User: The target is a DNA-binding helix-turn-helix protein from Mobiluncus mulieris.

Target sequence: MSNAIAVRRVRLADMARKPREIRELDKALSAILKAIWIKSGLLQKDLGDEIGVSQDRISTVLRGLSPIGVGEADALCQALGLDLLPVLAAAEWMVYGQPPEGFTRQEQIDVAALFEAAARYRD

Starting nanobody: EVQLVESGGGLVQTGDSLRLSCAASGSSAPPSLMAWFRQAPGKQRELVARVNNYGSILYADFAKVRFTISRDTAKQTVYLQMSSLRPEDTAVYYCAVLVRYERYWGQGTQVTVSS

Predicted complex (target, then binder):
């Protein structure tokens, strides 16, 4: 289903003109990843070993104190059993206040669950 | 509604092998993670091994050599093959799963390794 991809591209292009606001999206992404990491029960050092970064890097990213690269986010998602696309959609919802459109009902449920899980770890 | 049924624990001798099983049922979605944890008396619960929905496996340091985690996706079942068991492996072993980003625990199965 290509509709979700088209909707996301339009939104990303609209946002590309403000690189400093990427920090708010980074914080939202970190909050989602932190929420799922806590529920997973995995140690940060083991996550770091799995994806090839230090424990300190995992800690800094999950605390929202450093931006995460797209490849690094994807690796963390796979380690946590997440798909990157719903995670990014939930992060965008947190920053811009609009639930995603153009997703299937199942995808919307997944995104909403991630959005709600992260609410407990904002700030 | 998510139910985890653990089996395979028991009393064994140092050097023996043991295979734990955990079957998940009643889930509206496949688990994104399936894992084994253990808790010895007076200790905190600790990860033993985890397999995720991508097939990626992670072991705790103490488990890397002697334990093997595997899953049967069709049965939604995770296994832990434990080899060369030692008295310090004595613990209650718990199955855990993540479904819809919530963690569920099994009841635990006792493993006792005599010297």
């Amino acid at each position: 289903m290509s509709n979700a991809i088209a909707v996301r591209r339009v939104r990303l292009a609209d946002m590309a003109r403000k690189p400093r606001e990427i920090r708010e999206l980074d914080k939202a992404l970190s909050a989602i990843l932190k929420a799922i990491w806590i529920k997973s029960g995995l140690l940060q050092k083991d996550l770091g070993d799995e994806i090839g970064v230090s424990q300190d890097r995992i800690s800094t990213v999950l605390r929202g104190l450093s931006p995460i690269g797209v490849g690094e986010a994807d690796a963390l998602c796979q380690a946590l059993g997440l798909d990157l696309l719903p995670v990014l959609a939930a992060a965008e919802w947190m920053v811009y206040g609009q639930p995603p459109e153009g997703f299937t009902r199942q995808e919307q449920i997944d995104v909403a669950a991630l959005f709600e899980a992260a609410a407990r770890y904002r700030d | 509604e998510v139910q985890l049924v653990e089996s395979g624990g028991g009393l064994v001798q140092t050097g023996d092998s043991l295979r734990l099983s955990c079957a998940a049922s009643g889930s509206s979605a496949p688990p994104s993670l399936m894992a084994w944890f253990r808790q010895a008396p007076g200790k905190q619960r600790e990860l033993v091994a985890r397999v995720n929905n991508y097939g990626s496996i992670l072991y705790a340091d103490f488990a890397k050599v002697r334990f093997t985690i595997s899953r049967d996706t069709a049965k939604q079942t995770v296994y832990l093959q434990m080899s060369s068991l030692r008295p310090e492996d004595t613990a209650v072993y718990y199955c855990a799963v993540l479904v819809r980003y919530e963690r569920y625990w099994g009841q635990g199965t006792q493993v006792t390794v005599s010297s």

Expert: All structures and binding effects here are inferred by computation, not measured.

User: Numbering each chain sequentially, what does the binder variant L33M+E102D do?

Expert: In CDR1, L33 rests against target S40 and L80; in CDR3, E102 forms a salt bridge with target K39. The pair is expected to enhance affinity and is carried forward. M33 keeps only the S40 contact, D102 keeps the bridge, and binder Y101 gains a backbone hydrogen bond to K39. That bond may help, but neither replacement can be credited alone.

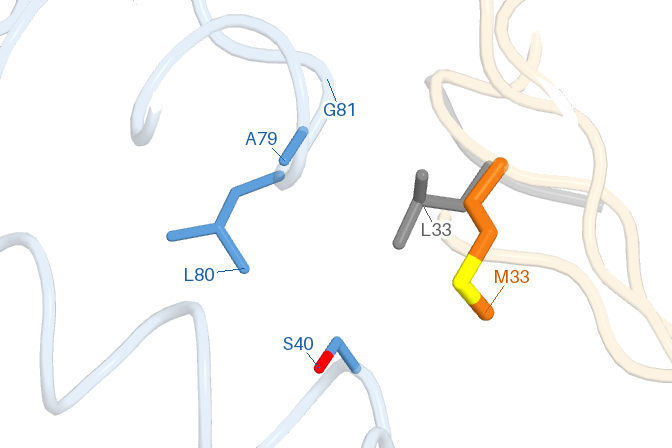
L33M near target S40 and L80, with the old side chain gray, the new orange and target residues blue. Only one of the repeated predictions is pictured each time, with dashes for its possible hydrogen bonds; the text follows the consensus of the predictions, so the two can differ.

User: What about N52Y+Y54N+L98W+Y101I?

Expert: In CDR2, N52 hydrogen-bonds to target Q78, and Y54 to target L82 and D83. In CDR3, L98 touches target K39, while Y101 lies against target I36, L82, A113 and L114. Predicted affinity falls sharply. No reliable binding arrangement emerges, though losing both tyrosines plausibly removes important packing.

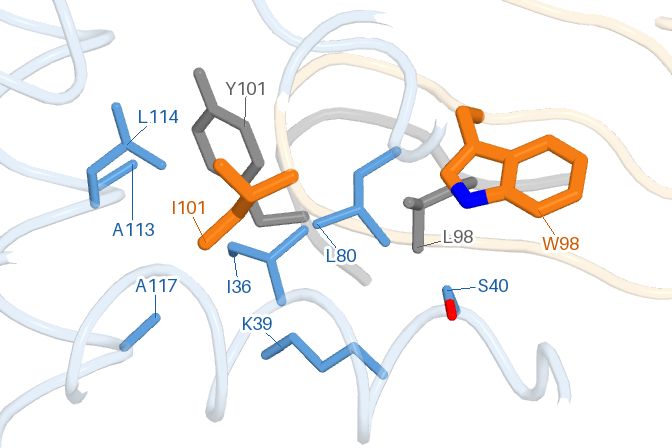
Y101I and L98W near target I36, K39, A113 and L114.

User: And Y101D alone, at that nonpolar patch?

Expert: It is expected to reduce affinity greatly. D101 retains the backbone bond to target K39 and touches A113 and A117, but loses I36, L82 and L114. A short, charged side chain probably cannot cover this hydrophobic surface as a ring does.

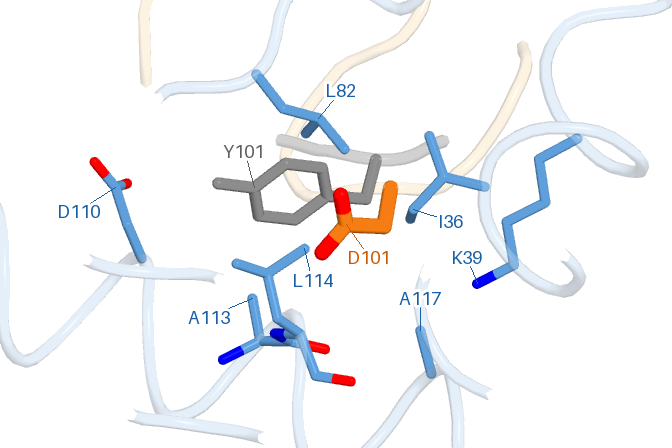
Y101D among target I36, L82, A113, L114 and A117.

User: S32 in CDR1 sits against target G81. What does S32G do?

Expert: A large loss of affinity is predicted. G32 only grazes G81. Serine may help hold the loop's shape, which flexible glycine would loosen.

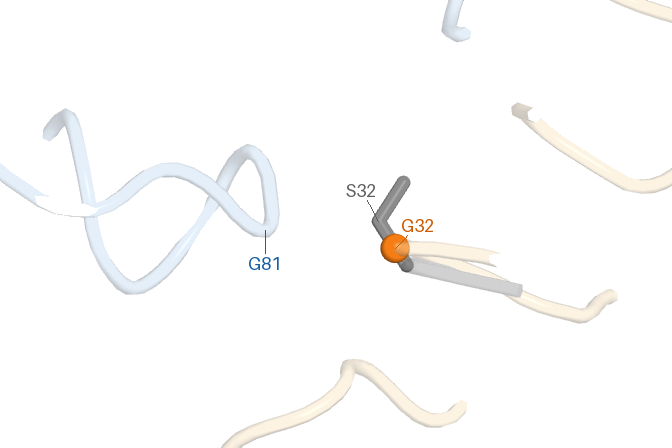
S32G beside target G81.

User: S56 in CDR2 hydrogen-bonds to target E50. How does S56N fare?

Expert: It is expected to enhance affinity and joins the best design so far. N56 loses the bond and merely brushes target E50 and Q78, so the contacts do not explain the gain.

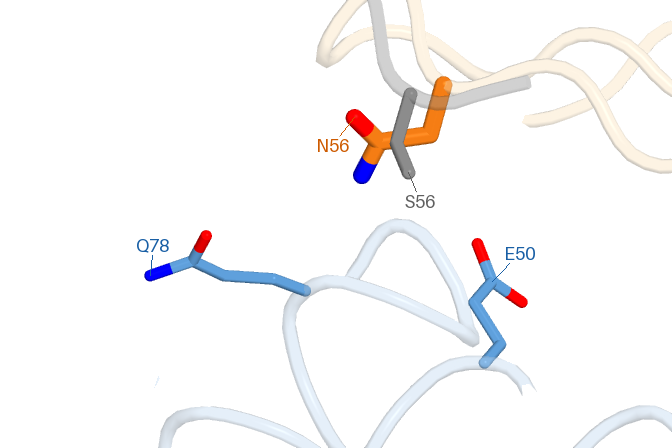
S56N near target E50 and Q78.

User: What about S28T+A29S, at CDR1 positions with no lasting target contact?

Expert: Expected affinity is about the same, so the pair is not kept. Neither new residue engages the target, although binder R100 loses its salt bridge to target D110.

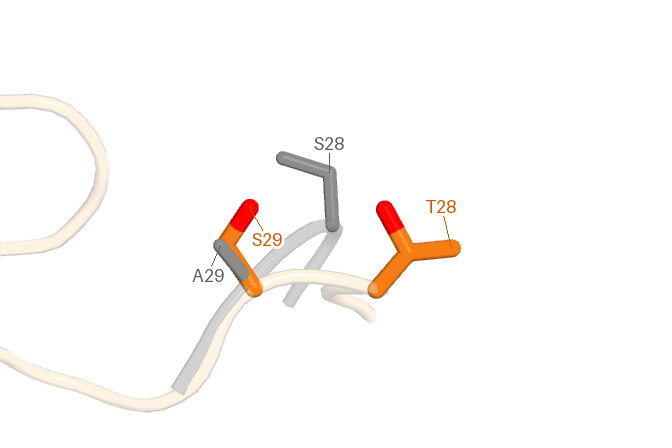
S28T and A29S, with no target residue close enough to draw.

User: And A29S by itself?

Expert: Again, predicted affinity hardly moves, and the variant is set aside. S29 makes no stable contact, and the same bridge disappears, suggesting that it contributes little.

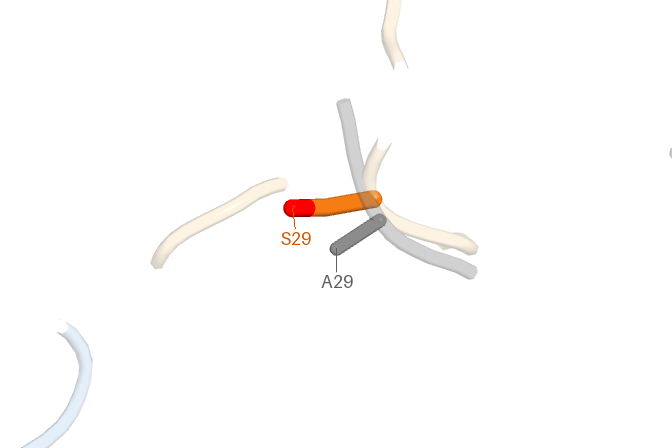
A29S, with no target residue within drawing range.

User: What happens with R50N+Y54N+R100Y+D102Q?

Expert: Binder R50, in CDR2, forms a salt bridge with target E50, as R100 does with target D110 and D102 with target K39 and R120. Y54 covers target Q78, G81 and L82. The variant is expected to reduce affinity severely and cannot be placed reliably on the target. Removing so much charge pairing along with a ring may be responsible.

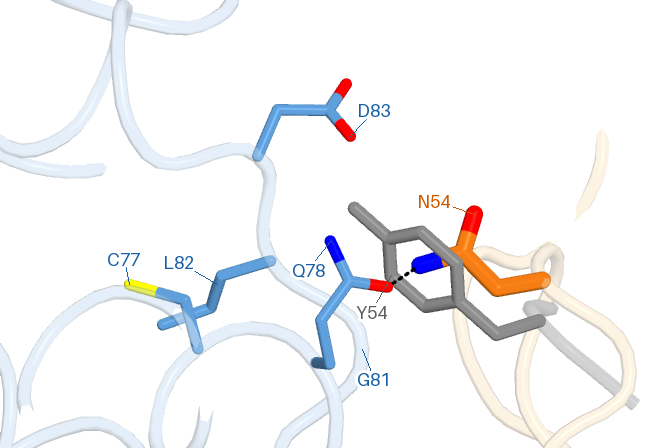
Y54N near target Q78, G81, L82 and D83.

User: How about N53L+D102L?

Expert: N53 in CDR2 hydrogen-bonds to the backbone of target G81, while D102 pairs with target K39 and R120. Modelled affinity drops steeply, with no dependable complex. Leucine side chains can supply neither polar interaction, so either loss could matter.

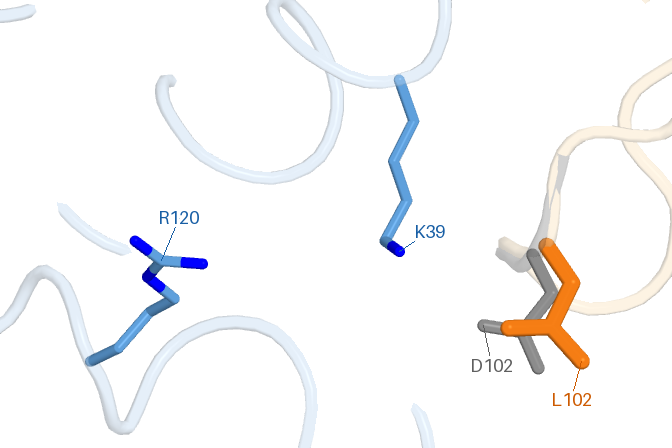
D102L near target K39 and R120.

User: And N53F+R100K, where the old residues meet target G81 and D110, respectively?

Expert: This is also expected to reduce affinity greatly, and the binding geometry is uncertain. Lysine preserves the charge, and the D110 bridge already looks dispensable, so bulky F53 is the likelier cause, though it is not tested alone.

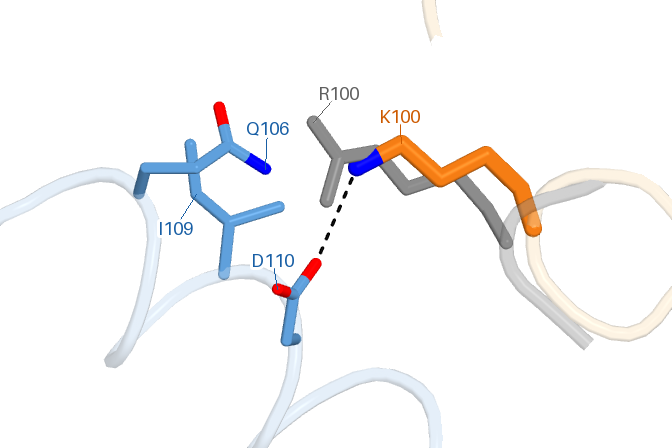
R100K near target Q106, I109 and D110.

User: What does A29S+I57L+R100L+D102E do?

Expert: Binder A29 and CDR2's I57 have no stable contacts; R100 pairs with target D110, and D102 with target K39 and R120. The combination is expected to enhance affinity and becomes the best design so far. L100 rests on target A113, while S29 and L57 skim target Q106 and E50, respectively. E102 bridges only to K39, and binder Y101 loses its backbone bond there. Trading a dispensable bridge for nonpolar packing may help, but the replacements share the credit.

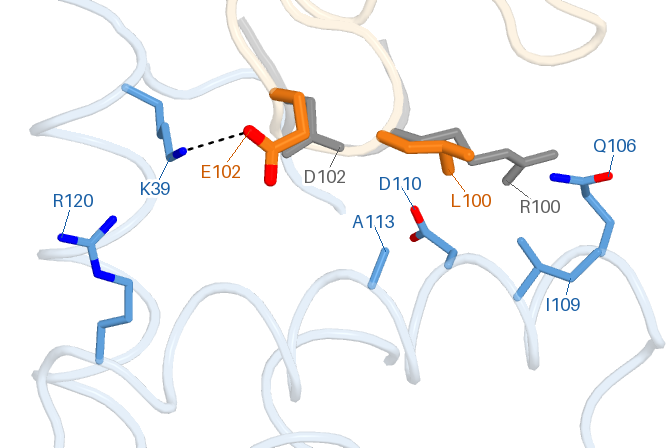
R100L and D102E near target K39, D110, A113 and R120.

User: What about S32H+N52T?

Expert: S32 now grazes target G81, and N52 hydrogen-bonds to the backbone of target Q78 and A79. The pair is expected to reduce affinity. H32 bonds to G81, and binder M33 and E102 gain contacts with target L80 and R120. However, T52 touches A79 and G81 without asparagine's bonds, and binder N53 loses its bond to G81. Those lost backbone bonds may outweigh the additions.

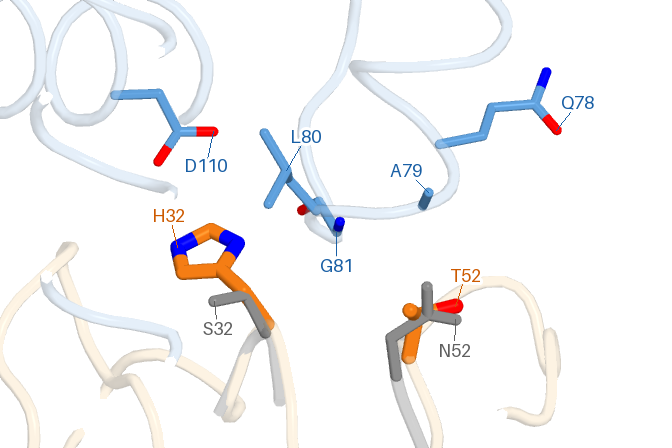
N52T and S32H near target Q78, A79 and G81.

User: And S32A alone, at that light contact with target G81?

Expert: Predicted affinity declines, even though A32 sits more fully against G81. Together with the glycine and histidine variants, this suggests that a small polar side chain matters here, perhaps for loop shape.

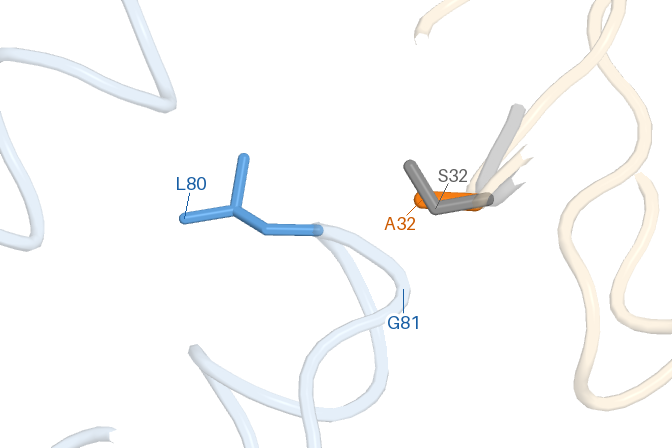
S32A beside target L80 and G81.

User: L58 in CDR2 leans on target D46. What does L58R do?

Expert: It is expected to reduce affinity drastically, and no trustworthy arrangement remains to show why. Despite the nearby acid, arginine may be too long or too costly to strip of water here.

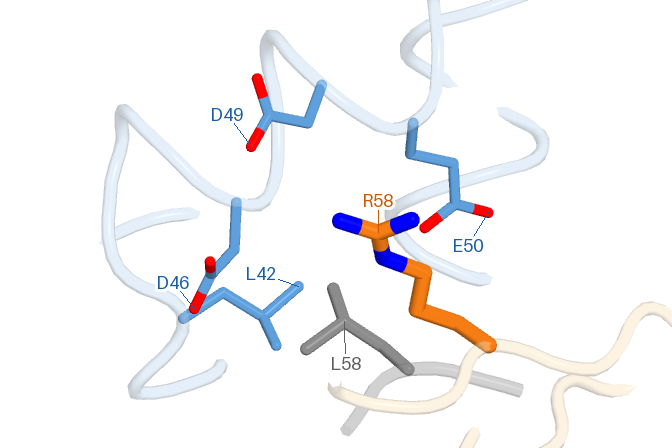
L58R near target L42, D46, D49 and E50.

User: Y54 lies along target Q78, G81 and L82, bonding to L82 and D83. How does Y54R fare?

Expert: Expected affinity is essentially unchanged, so tyrosine stays. R54 lies against Q78, hydrogen-bonds to it and to the G81 and L82 backbone, and forms a salt bridge with D83. Its flat, hydrogen-donating end apparently substitutes for the ring and hydroxyl.

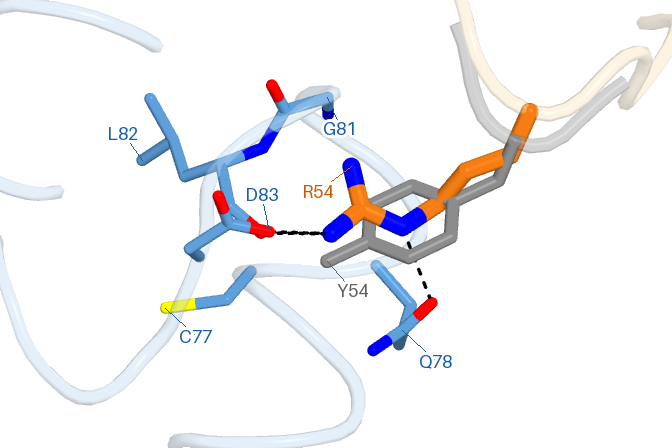
Y54R near target Q78, G81, L82 and D83.

User: What about N52G+N56L+L57Y+E102R?

Expert: N52 bonds to target Q78 and A79, N56 and L57 brush target E50, and E102 pairs with target K39. A large reduction in affinity is expected, with no well-defined complex. Losing the backbone bonds and putting a positive charge beside K39 are both plausible causes.

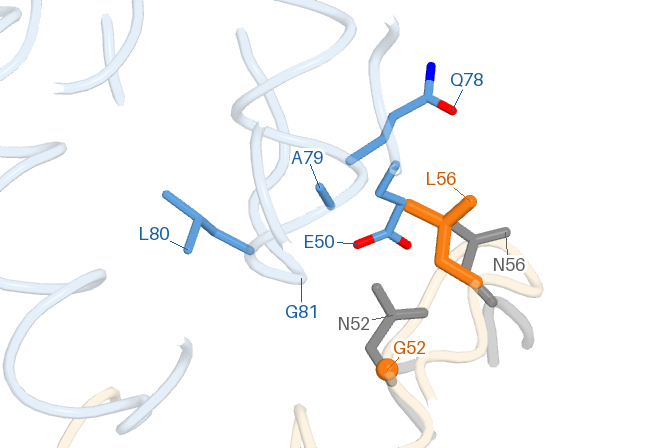
N52G and N56L, overlaid on the earlier design's pose, near target E50, Q78 and A79.

User: And E102D alone, at the bridge to target K39?

Expert: Predicted affinity stays level, and E102 is retained. D102 makes the same bridge, so charge seems to matter more than length. This hints that L33M drives the first variant's gain, although the surrounding sequence differs.

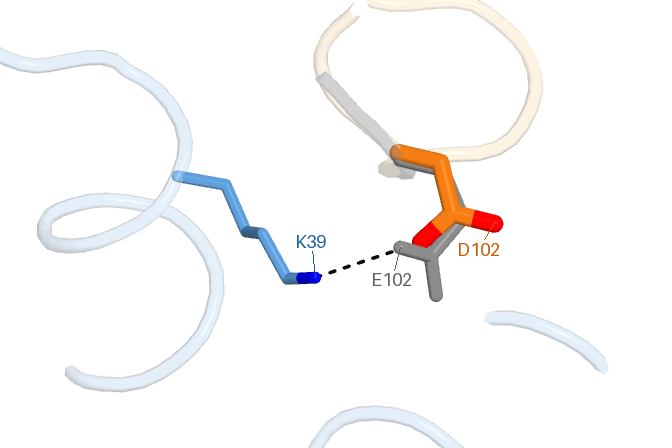
E102D beside target K39.

User: Which design is best overall?

Expert: The one carrying A29S+L33M+S56N+I57L+R100L, with position 102 back to glutamate. These replacements are expected to enhance affinity greatly over the start, and the interface is predicted with confidence.

Final sequence: EVQLVESGGGLVQTGDSLRLSCAASGSSSPPSMMAWFRQAPGKQRELVARVNNYGNLLYADFAKVRFTISRDTAKQTVYLQMSSLRPEDTAVYYCAVLVLYERYWGQGTQVTVSS

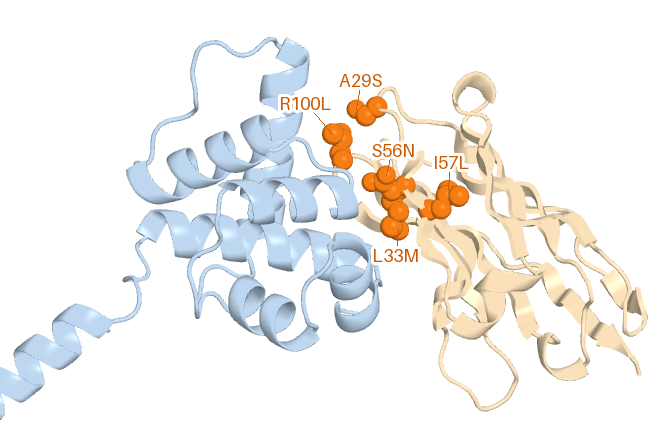
The final complex, with the target pale blue, the binder pale orange and side chains that differ from the start as orange spheres.

User: What does this target want from a binder?

Expert: The predictions favor an aromatic Y101 over target I36, L82, A113 and L114, with nonpolar L100 alongside. In CDR2, they favor N52 and N53 bonding to the target backbone at Q78, A79 and G81, and tyrosine or arginine at 54 reaching target D83. Binder R50 pairs with target E50, and either acid at 102 pairs with target K39, which binder L98 and R103 also touch. Binder M33, F37 and L47 cover target S40, G41 and L42.

They also favor binder S32, N56 and L58, whose modest contacts understate their apparent value. They argue against aspartate at 101, arginine at 58, and glycine or alanine at 32. Less certainly, since the evidence comes from combined replacements, they discourage replacing N52, putting bulky nonpolar residues at 53, or giving up the negative charge at 102.